Side-chain choices for a minibinder against a phage minor tail protein

This site asks a binder to cover exposed hydrophobic side chains while satisfying the acids and histidines scattered among them. It is a mostly helical surface on a minor tail protein from unclassified Caudoviricetes.

Target sequence, possibly a single domain: MGNTVSIDDMPDVVHEPYAFLLDKTGCEPIVERSGYGKILLTHLGERTKMTIKFRLDGRKWRWEKSHLFIDGKQQPLASGWDMYVAIHKDPDNGRRNFTPEGARKAAIPASQEVDETYLPTAVAKELGSLRKLTVKETTTIVPTVVSGKNQYLITLADGESGQKFVFTFGFEANTWQVVDMLLVNASGYDVTSYVGESQLDAFLSEIMGIAGRASQVTYNPGGSTQQAAATNSTMVRKSTVIRV

Starting 73-residue minibinder: SKFKARLPYYRAFFKALDQFLDAPQSEKRKYYEEAKRVRNEFREDLIRKGELNYASNGLEYLREILEKMEALL

Predicted complex (target, then binder):
Amino acid sequence: MGNTVSIDDMPDVVHEPYAFLLDKTGCEPIVERSGYGKILLTHLGERTKMTIKFRLDGRKWRWEKSHLFIDGKQQPLASGWDMYVAIHKDPDNGRRNFTPEGARKAAIPASQEVDETYLPTAVAKELGSLRKLTVKETTTIVPTVVSGKNQYLITLADGESGQKFVFTFGFEANTWQVVDMLLVNASGYDVTSYVGESQLDAFLSEIMGIAGRASQVTYNPGGSTQQAAATNSTMVRKSTVIRV
Amino acid sequence: SKFKARLPYYRAFFKALDQFLDAPQSEKRKYYEEAKRVRNEFREDLIRKGELNYASNGLEYLREILEKMEALL
């Protein structure tokens, strides 16, 4: 595994294939520096695997060598047109339903049914908001209490794709707040790190059927106390604001 | 960031391209013209920001796609 780097630090030759893959698949491709003057862009879908190598040749970055495999069979990838045509009809058909190489089985905390009348007010408010905004009949939204902890889960499950989105609420800094968010693909793998912040809204809208643009939730992986400064129990996303 | 500022142009272009590929032949020209318009707007924005030389690969990529689309009209 190379040293993963921010797309903002990459030359523009990387931007367009990165933007295309992000837009088409909803997943950020992996960008790595693999040595001086070498960049590797990788997309690993269930049926579609793509790598693009970029090399610094003098003062110019250029698209050097690329590989595209669909169902294990190599496809042409001489240009961006080849990439676009090959995955325009996304053969994975899995908007975010993929298992990246190296993904781990999701570690969803064991939890039990909860009488909703005993939910903390902040959790109940978020649950009500999610249910009010959900327009897709195959999405279920279920609250549970984590076994042996003062934590609650709200699980959105899409019956069509088999994917789940799990919010974990904990009591920190004298308030209830979202302390974890987990995206689980249909095969039970944790794919959270492969969905970019700018694509989370698309995932919730397209996969889970959450309509509207009113709420944002500040996602803070790693359990920072900065979550306590966010609006309690309100799901508000910065990326939603950008899209407006 | 420069990528975030450029992403809306790429997305708008790719949307027009999706519509072009799915459209019946009689409607393909309007989506080709829309894609072309988006690239022109992107280019003008880069000129205004003094960034044209730093984004020339992105503009060339979109131009090459427009040539392929034009061939299918």

All structures and binding changes here are computed, not measured. Each round edits the binder and is compared with the working design, meaning the best so far. Residues belong to the binder unless marked as the target's.

Round 1. F3Q/L21I changes both ends of helix 1, where F3 rests against target I7, H15, Y18 and A19, and L21 against target H88. According to the prediction, the pair makes the binder far worse at holding the target. No reliable pose emerges. A polar amide probably suits that largely hydrophobic patch poorly, though L21I may contribute.

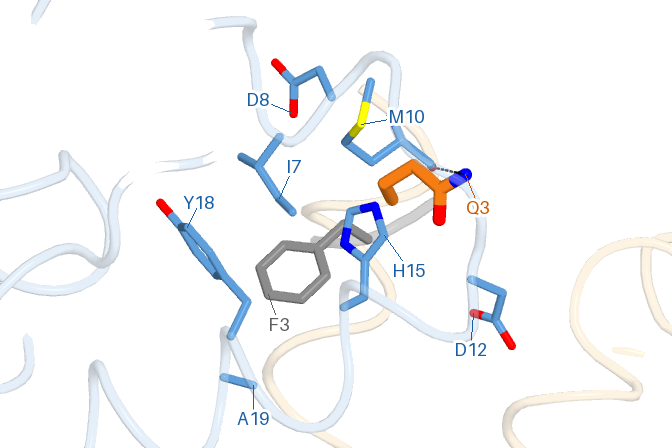
F3Q near target I7, H15, Y18 and A19, with the old side chain gray, the new one orange and target residues blue. Throughout, dashed lines are the polar contacts of just the one model drawn; the text counts only contacts that most of the models share.

Round 2. D18Y/L21S/G58K replaces an aspartate pairing with target K24 and H88, the leucine on target H88, and a loop glycine whose backbone hydrogen-bonds to target D12. The modelled binder holds much less firmly and cannot be placed with confidence. Removing a salt bridge and neighboring packing together is a plausible cause.

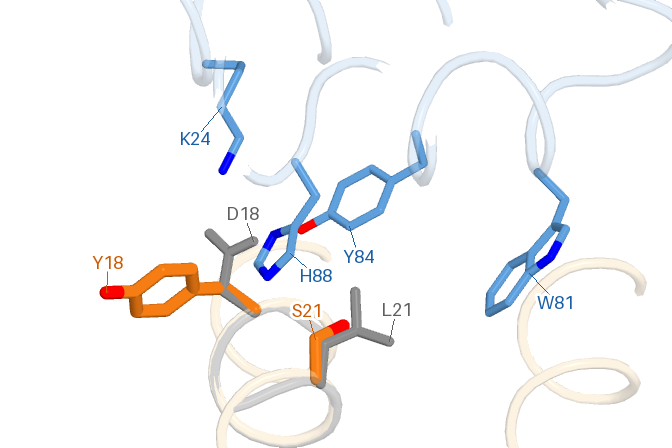
D18Y/L21S overlaid on the earlier pose, with target K24, W81, Y84 and H88.

Round 3. F14Y/G58H alters the same glycine and a helix 1 ring lying across target A19, F20 and Y84. The predicted interaction loses a great deal of strength. Y14 hydrogen-bonds to target Y84 but leaves target A19, H58 engages target E16, and N57 releases target D12. The added hydroxyl may displace the ring, or the loop rearrangement may be costly.

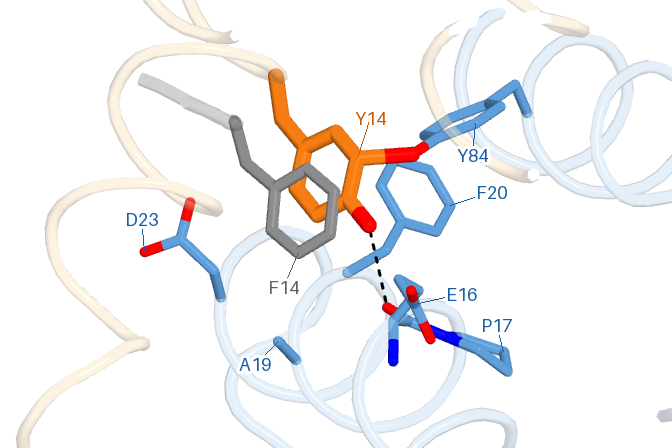
F14Y with target A19, F20 and Y84.

Round 4. F3L/L17V/D22M edits F3 on its hydrophobic patch, L17 on target W81 and Y84, and D22, which hydrogen-bonds to target H88. Versus the working design, it is expected to bind far worse. There is no dependable pose, but two smaller side chains could leave gaps in the packing.

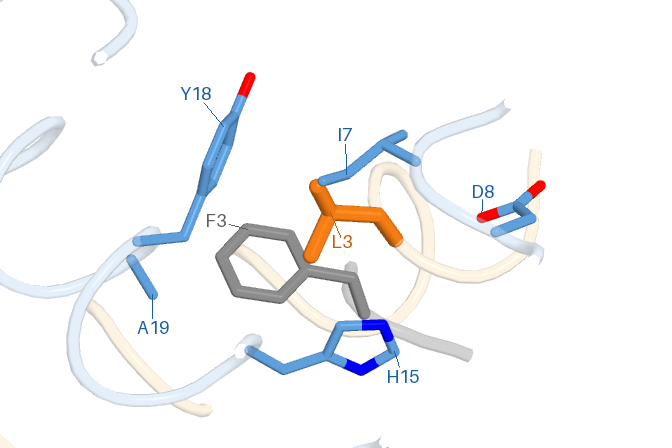
F3L with target I7, H15, Y18 and A19.

Round 5. F3W/L21T enlarges the ring beside target Y18 and shortens the side chain on target H88. The prediction makes this binder far worse at holding on. Its placement is uncertain, so crowding by tryptophan and lost packing with threonine both remain guesses.

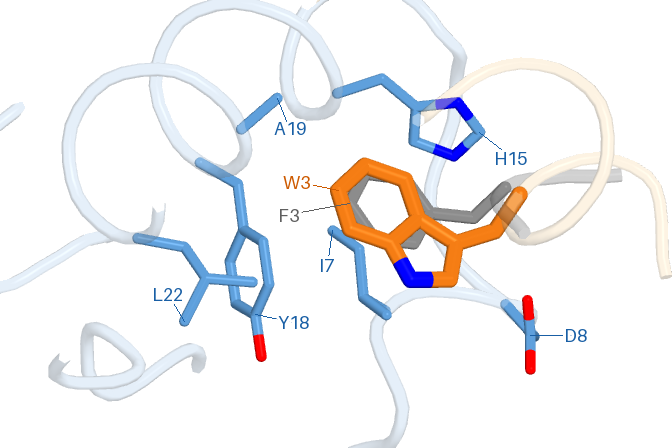
F3W overlaid on the earlier pose, with target I7, H15, Y18 and L22.

Round 6. Y54M/G58Y changes the loop, where Y54 grazes target D12 and G58 bonds to it. The modelled binder holds less firmly. M54 remains marginal and Y58 leans on target E16. R6 and A55 gain bonds to target D12, but L7, Y10 and R11 lose packing, suggesting that the loop affects how helix 1 sits.

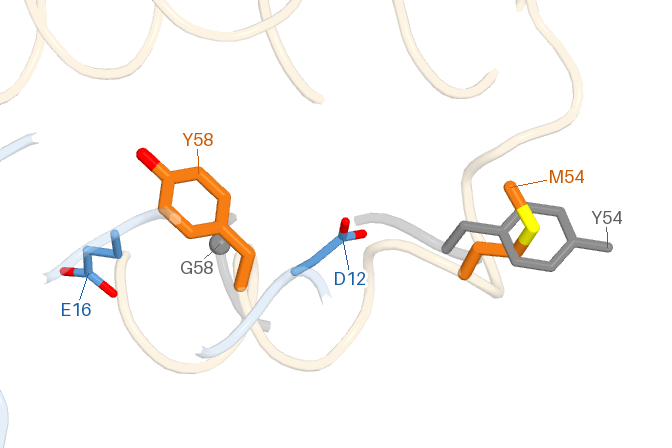
Y54M/G58Y with target D12 and E16.

Round 7. F3W/Y54H pairs tryptophan on the F3 patch with a change at the light contact to target D12. The computed interaction loses strength. W3 keeps the old partners and adds target D8, while H54 stays peripheral. However, F14 leaves target A19 and N57 loses its hydrogen bonds to target D12. The larger ring seems to fit, possibly at the expense of contacts elsewhere.

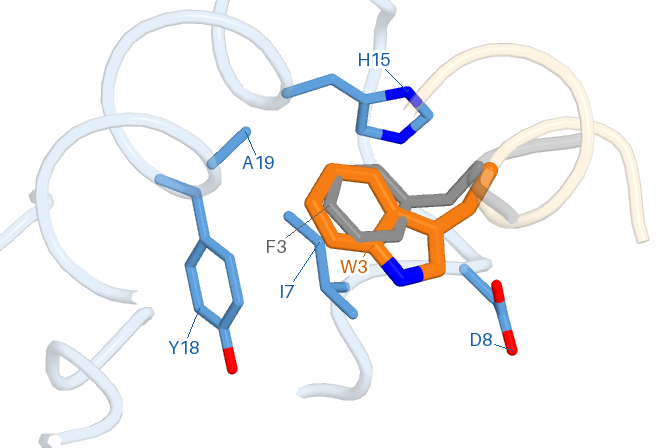
F3W with target I7, D8, H15 and Y18, the old binder overlaid on the new pose.

Round 8. F3S/I65M replaces the ring beside target Y18 and a helix 3 isoleucine touching target W81. Predicted binding is far worse than the working design's, with no trustworthy pose. Serine presumably leaves the patch uncovered, and flexible methionine may add a cost.

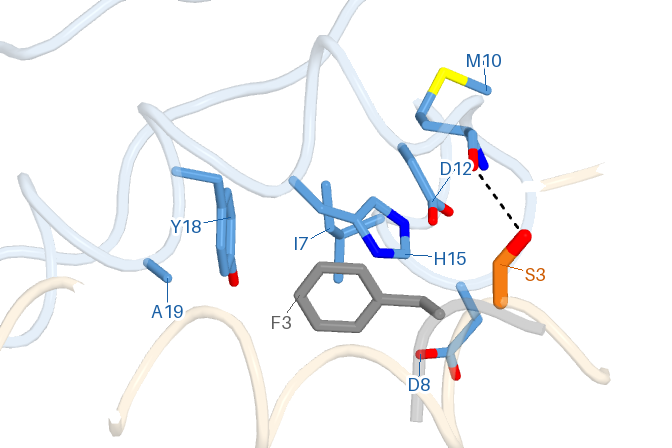
F3S with target I7, H15, Y18 and A19.

Round 9. F3N/D18Y changes that same ring and the acid facing target K24 and H88. According to the prediction, the binder becomes much worse at holding the target. No clear pose results, perhaps because hydrophobic packing and charge pairing go at once.

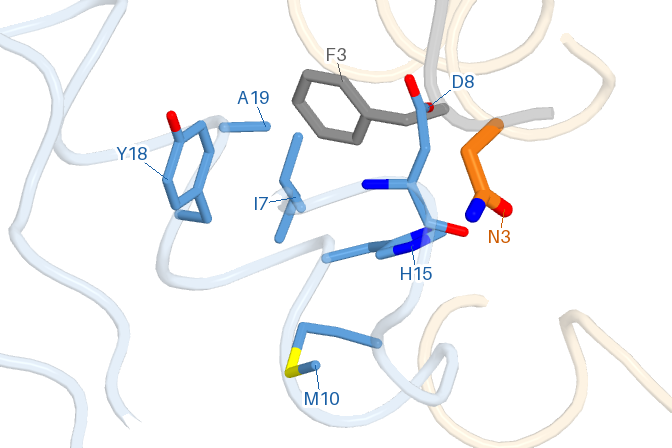
F3N overlaid on the earlier pose, with target I7, H15, Y18 and A19.

Round 10. R11D/D18E/L21H edits the salt bridges to target D23 and K24, plus the packing on target H88. The modelled binder holds far less firmly and finds no settled position. D11 would face the target's acidic D23, so repulsion is a reasonable suspect.

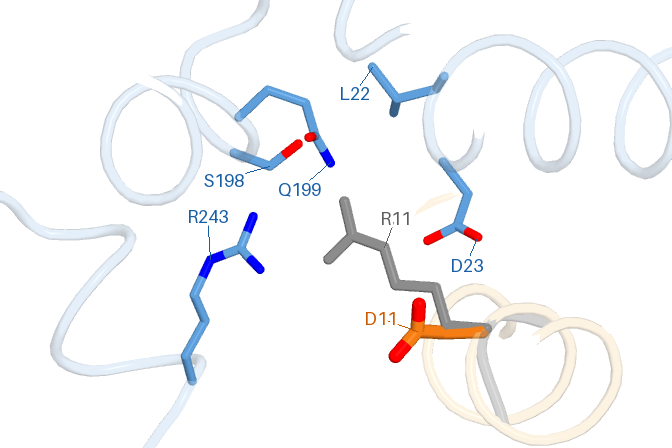
R11D overlaid on the earlier pose, with target L22 and D23.

Round 11. L21G/Y54P/G58H replaces the leucine on target H88 and two loop residues near target D12. The predicted interaction gains strength, and this becomes the working design. In a shifted pose, H58 lies against target D12, P54 has no steady partner and G21 only brushes target Y84. R6 gains a salt bridge to target D12 and a hydrogen bond to target H15, which may outweigh the bonds lost by D22 and N57.

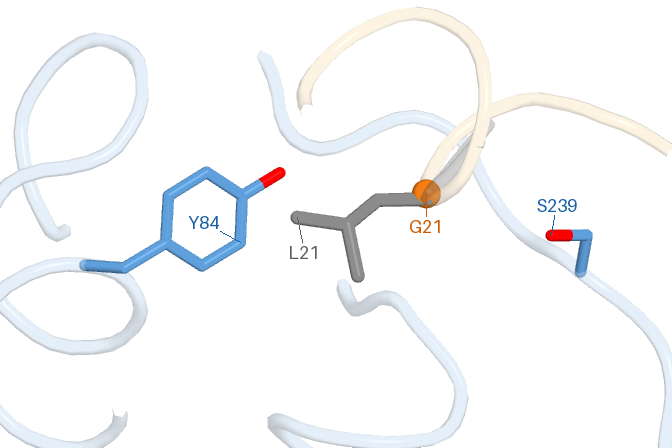
L21G with target Y84 and S239, the old binder overlaid on the new pose.

Round 12. Y10R/R11Y/I65M changes a ring on target H15, E16 and A19, the arginine paired with target D23, and the isoleucine on target W81. Versus the new working design, computed binding is far worse. The pose is unresolved, but the ring and the positive charge may each need their original location.

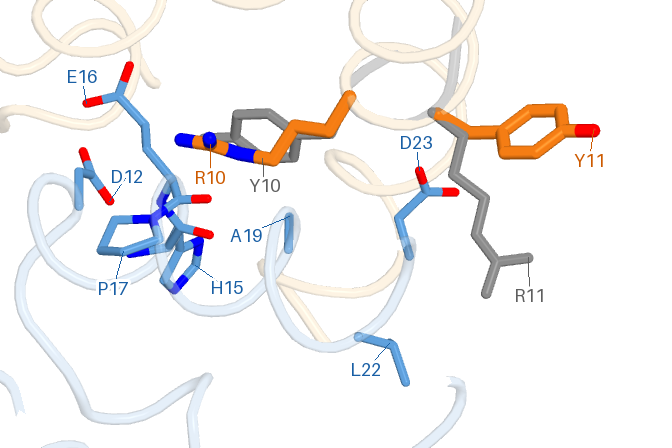
Y10R/R11Y overlaid on the earlier pose, with target H15, E16, A19 and D23.

Round 13. L17M/L59G edits one leucine on target Y84 and another, in the loop, that skims target E16. The prediction makes the binder far worse at holding on. The pose moves, M17 only grazes target Y84 and R95, G59 has no stable contact, and L62 loses its backbone bond to target E16. Glycine may loosen the loop leading into helix 3.

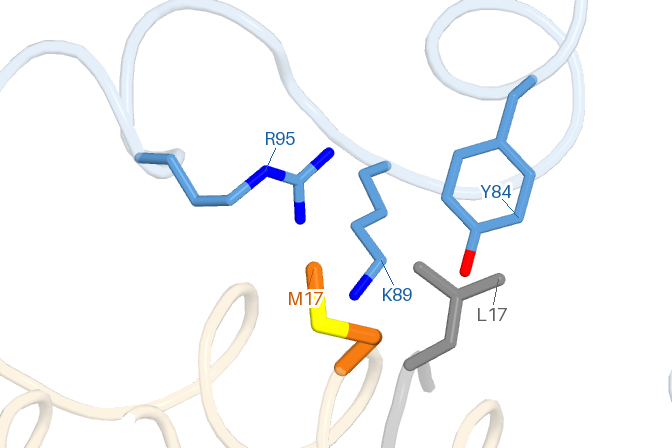
L17M with target Y84, K89 and R95, the old binder overlaid on the new pose.

Round 14. L17A/H58G/Y61F alters contacts with target Y84 and D12, plus a helix 3 tyrosine that sits among target E16, W63, G80 and M83 and bonds to the target's G80 backbone. The modelled binder holds about as firmly, so the edits are not kept. The pose shifts, A17 still reaches target Y84, and G58 loses touch. F61 gives up the hydroxyl bond but adds target F20, so gains and losses may cancel.

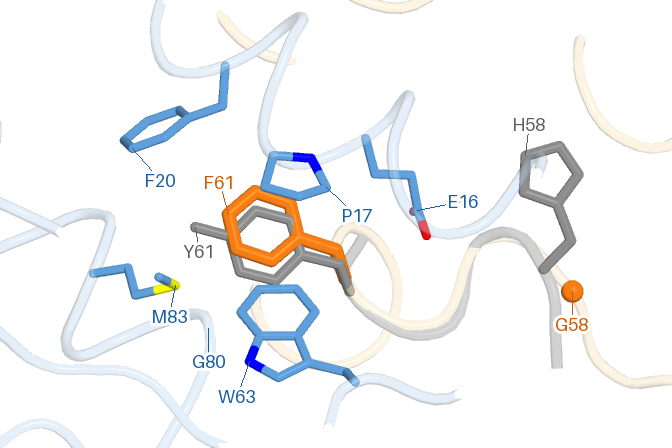
H58G/Y61F with target E16, F20, W63 and G80, the old binder overlaid on the new pose.

Round 15. G21L/N57G restores leucine where glycine brushes target Y84 and trims a loop residue just reaching target K60 and W61. The computed interaction gains strength, and both edits carry forward. The pose adjusts, with L21 against target W81, Y84 and H88, and F14 and D18 newly bonding to target Y84. Covering those rings probably helps, although G57, itself hardly in contact, may ease the loop's geometry.

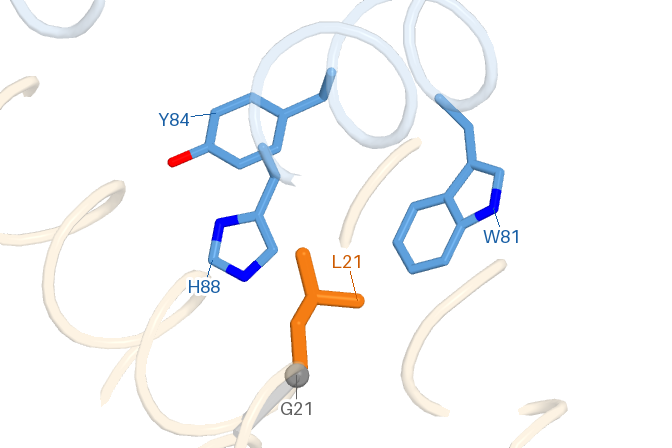
G21L with target W81, Y84 and H88, the old binder overlaid on the new pose.

Round 16. L17V/S56D/Y61H changes the leucine on target W81 and Y84, a loop serine near target K60 and W61, and the tyrosine bonded to target G80. It is predicted to bind worse than the working design. V17 retains only target W81, D56 approaches target D12, and H61 touches target Y84 but leaves target F20 and G80. Like-charge repulsion and reduced packing could both matter.

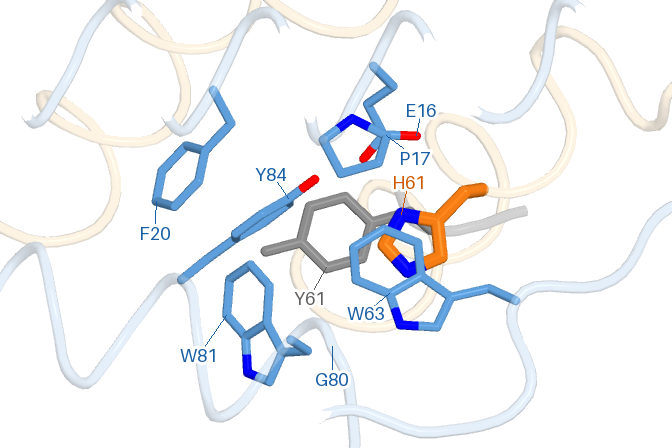
Y61H with target E16, F20, W63, G80 and Y84.

Round 17. F3H/D18W/L62F replaces the ring whose patch now includes target L22, the acid bonded to target K24, Y84 and H88, and a helix 3 leucine grazing target E16. According to the prediction, the binder holds far worse. No reliable pose remains, consistent with the other variants that alter F3 and D18 together, which lose both a nonpolar ring and a salt bridge.

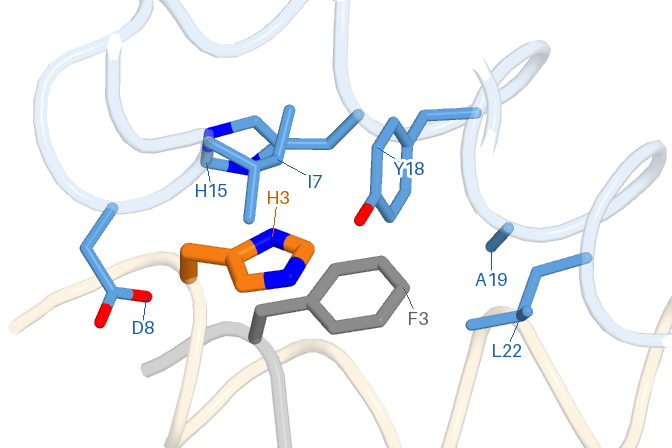
F3H with target I7, H15, Y18, A19 and L22.

Round 18. L59I/L72F edits a loop residue whose backbone bonds to target E16 and a helix 3 leucine on target W81. The modelled binder holds much less firmly. Both new residues keep those contacts, and only the hydrogen bond from D18 to target Y84 disappears. The contacts do not explain so large a drop.

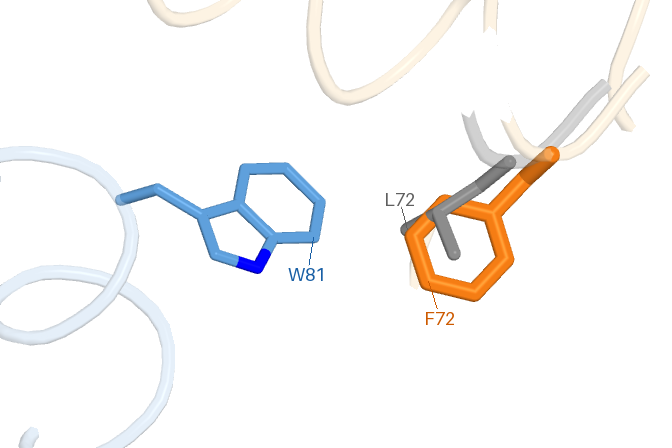
L72F with target W81.

The best design overall is the one from round 15, which differs from the start by Y54P/N57G/G58H and is predicted to bind far better, with a confidently modelled interface.

Final sequence: SKFKARLPYYRAFFKALDQFLDAPQSEKRKYYEEAKRVRNEFREDLIRKGELNPASGHLEYLREILEKMEALL

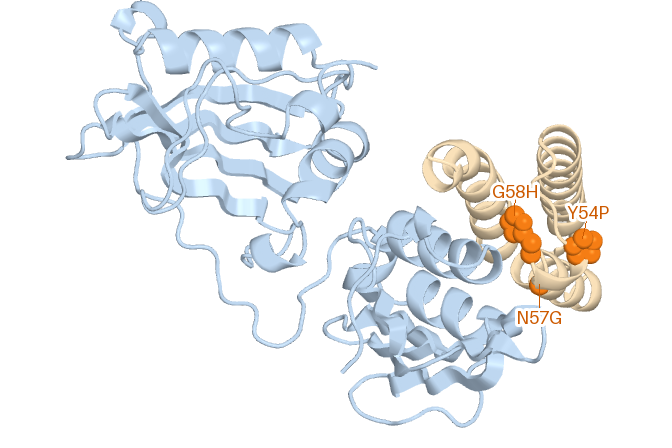
The final complex, with the target pale blue, the binder pale orange and side chains that differ from the start as orange spheres.

The predictions favor a hydrophobic stripe along helix 1: phenylalanine at 3 on the patch around target I7 and Y18, aromatics at 10 and 14 around target A19, and leucines at 17 and 21 against target W81 and Y84. Matching charges flank it, with R6 meeting target D12, R11 meeting target D23 and D18 meeting target K24. On helix 3, they favor tyrosine, or possibly phenylalanine, at 61 beside target F20 and W63, while I65, K68, M69 and L72 cover target W81. The preferred loop carries P54, G57 and H58, and may act mainly by positioning the helices.

Because the edits always come in groups, these individual preferences are inferences. The predictions argue against replacing F3 or D18, removing the positive charge at 11, or bringing an acid near target D12 or D23. They also call for caution at L59 and L72, where even a hydrophobic pair of replacements fares poorly.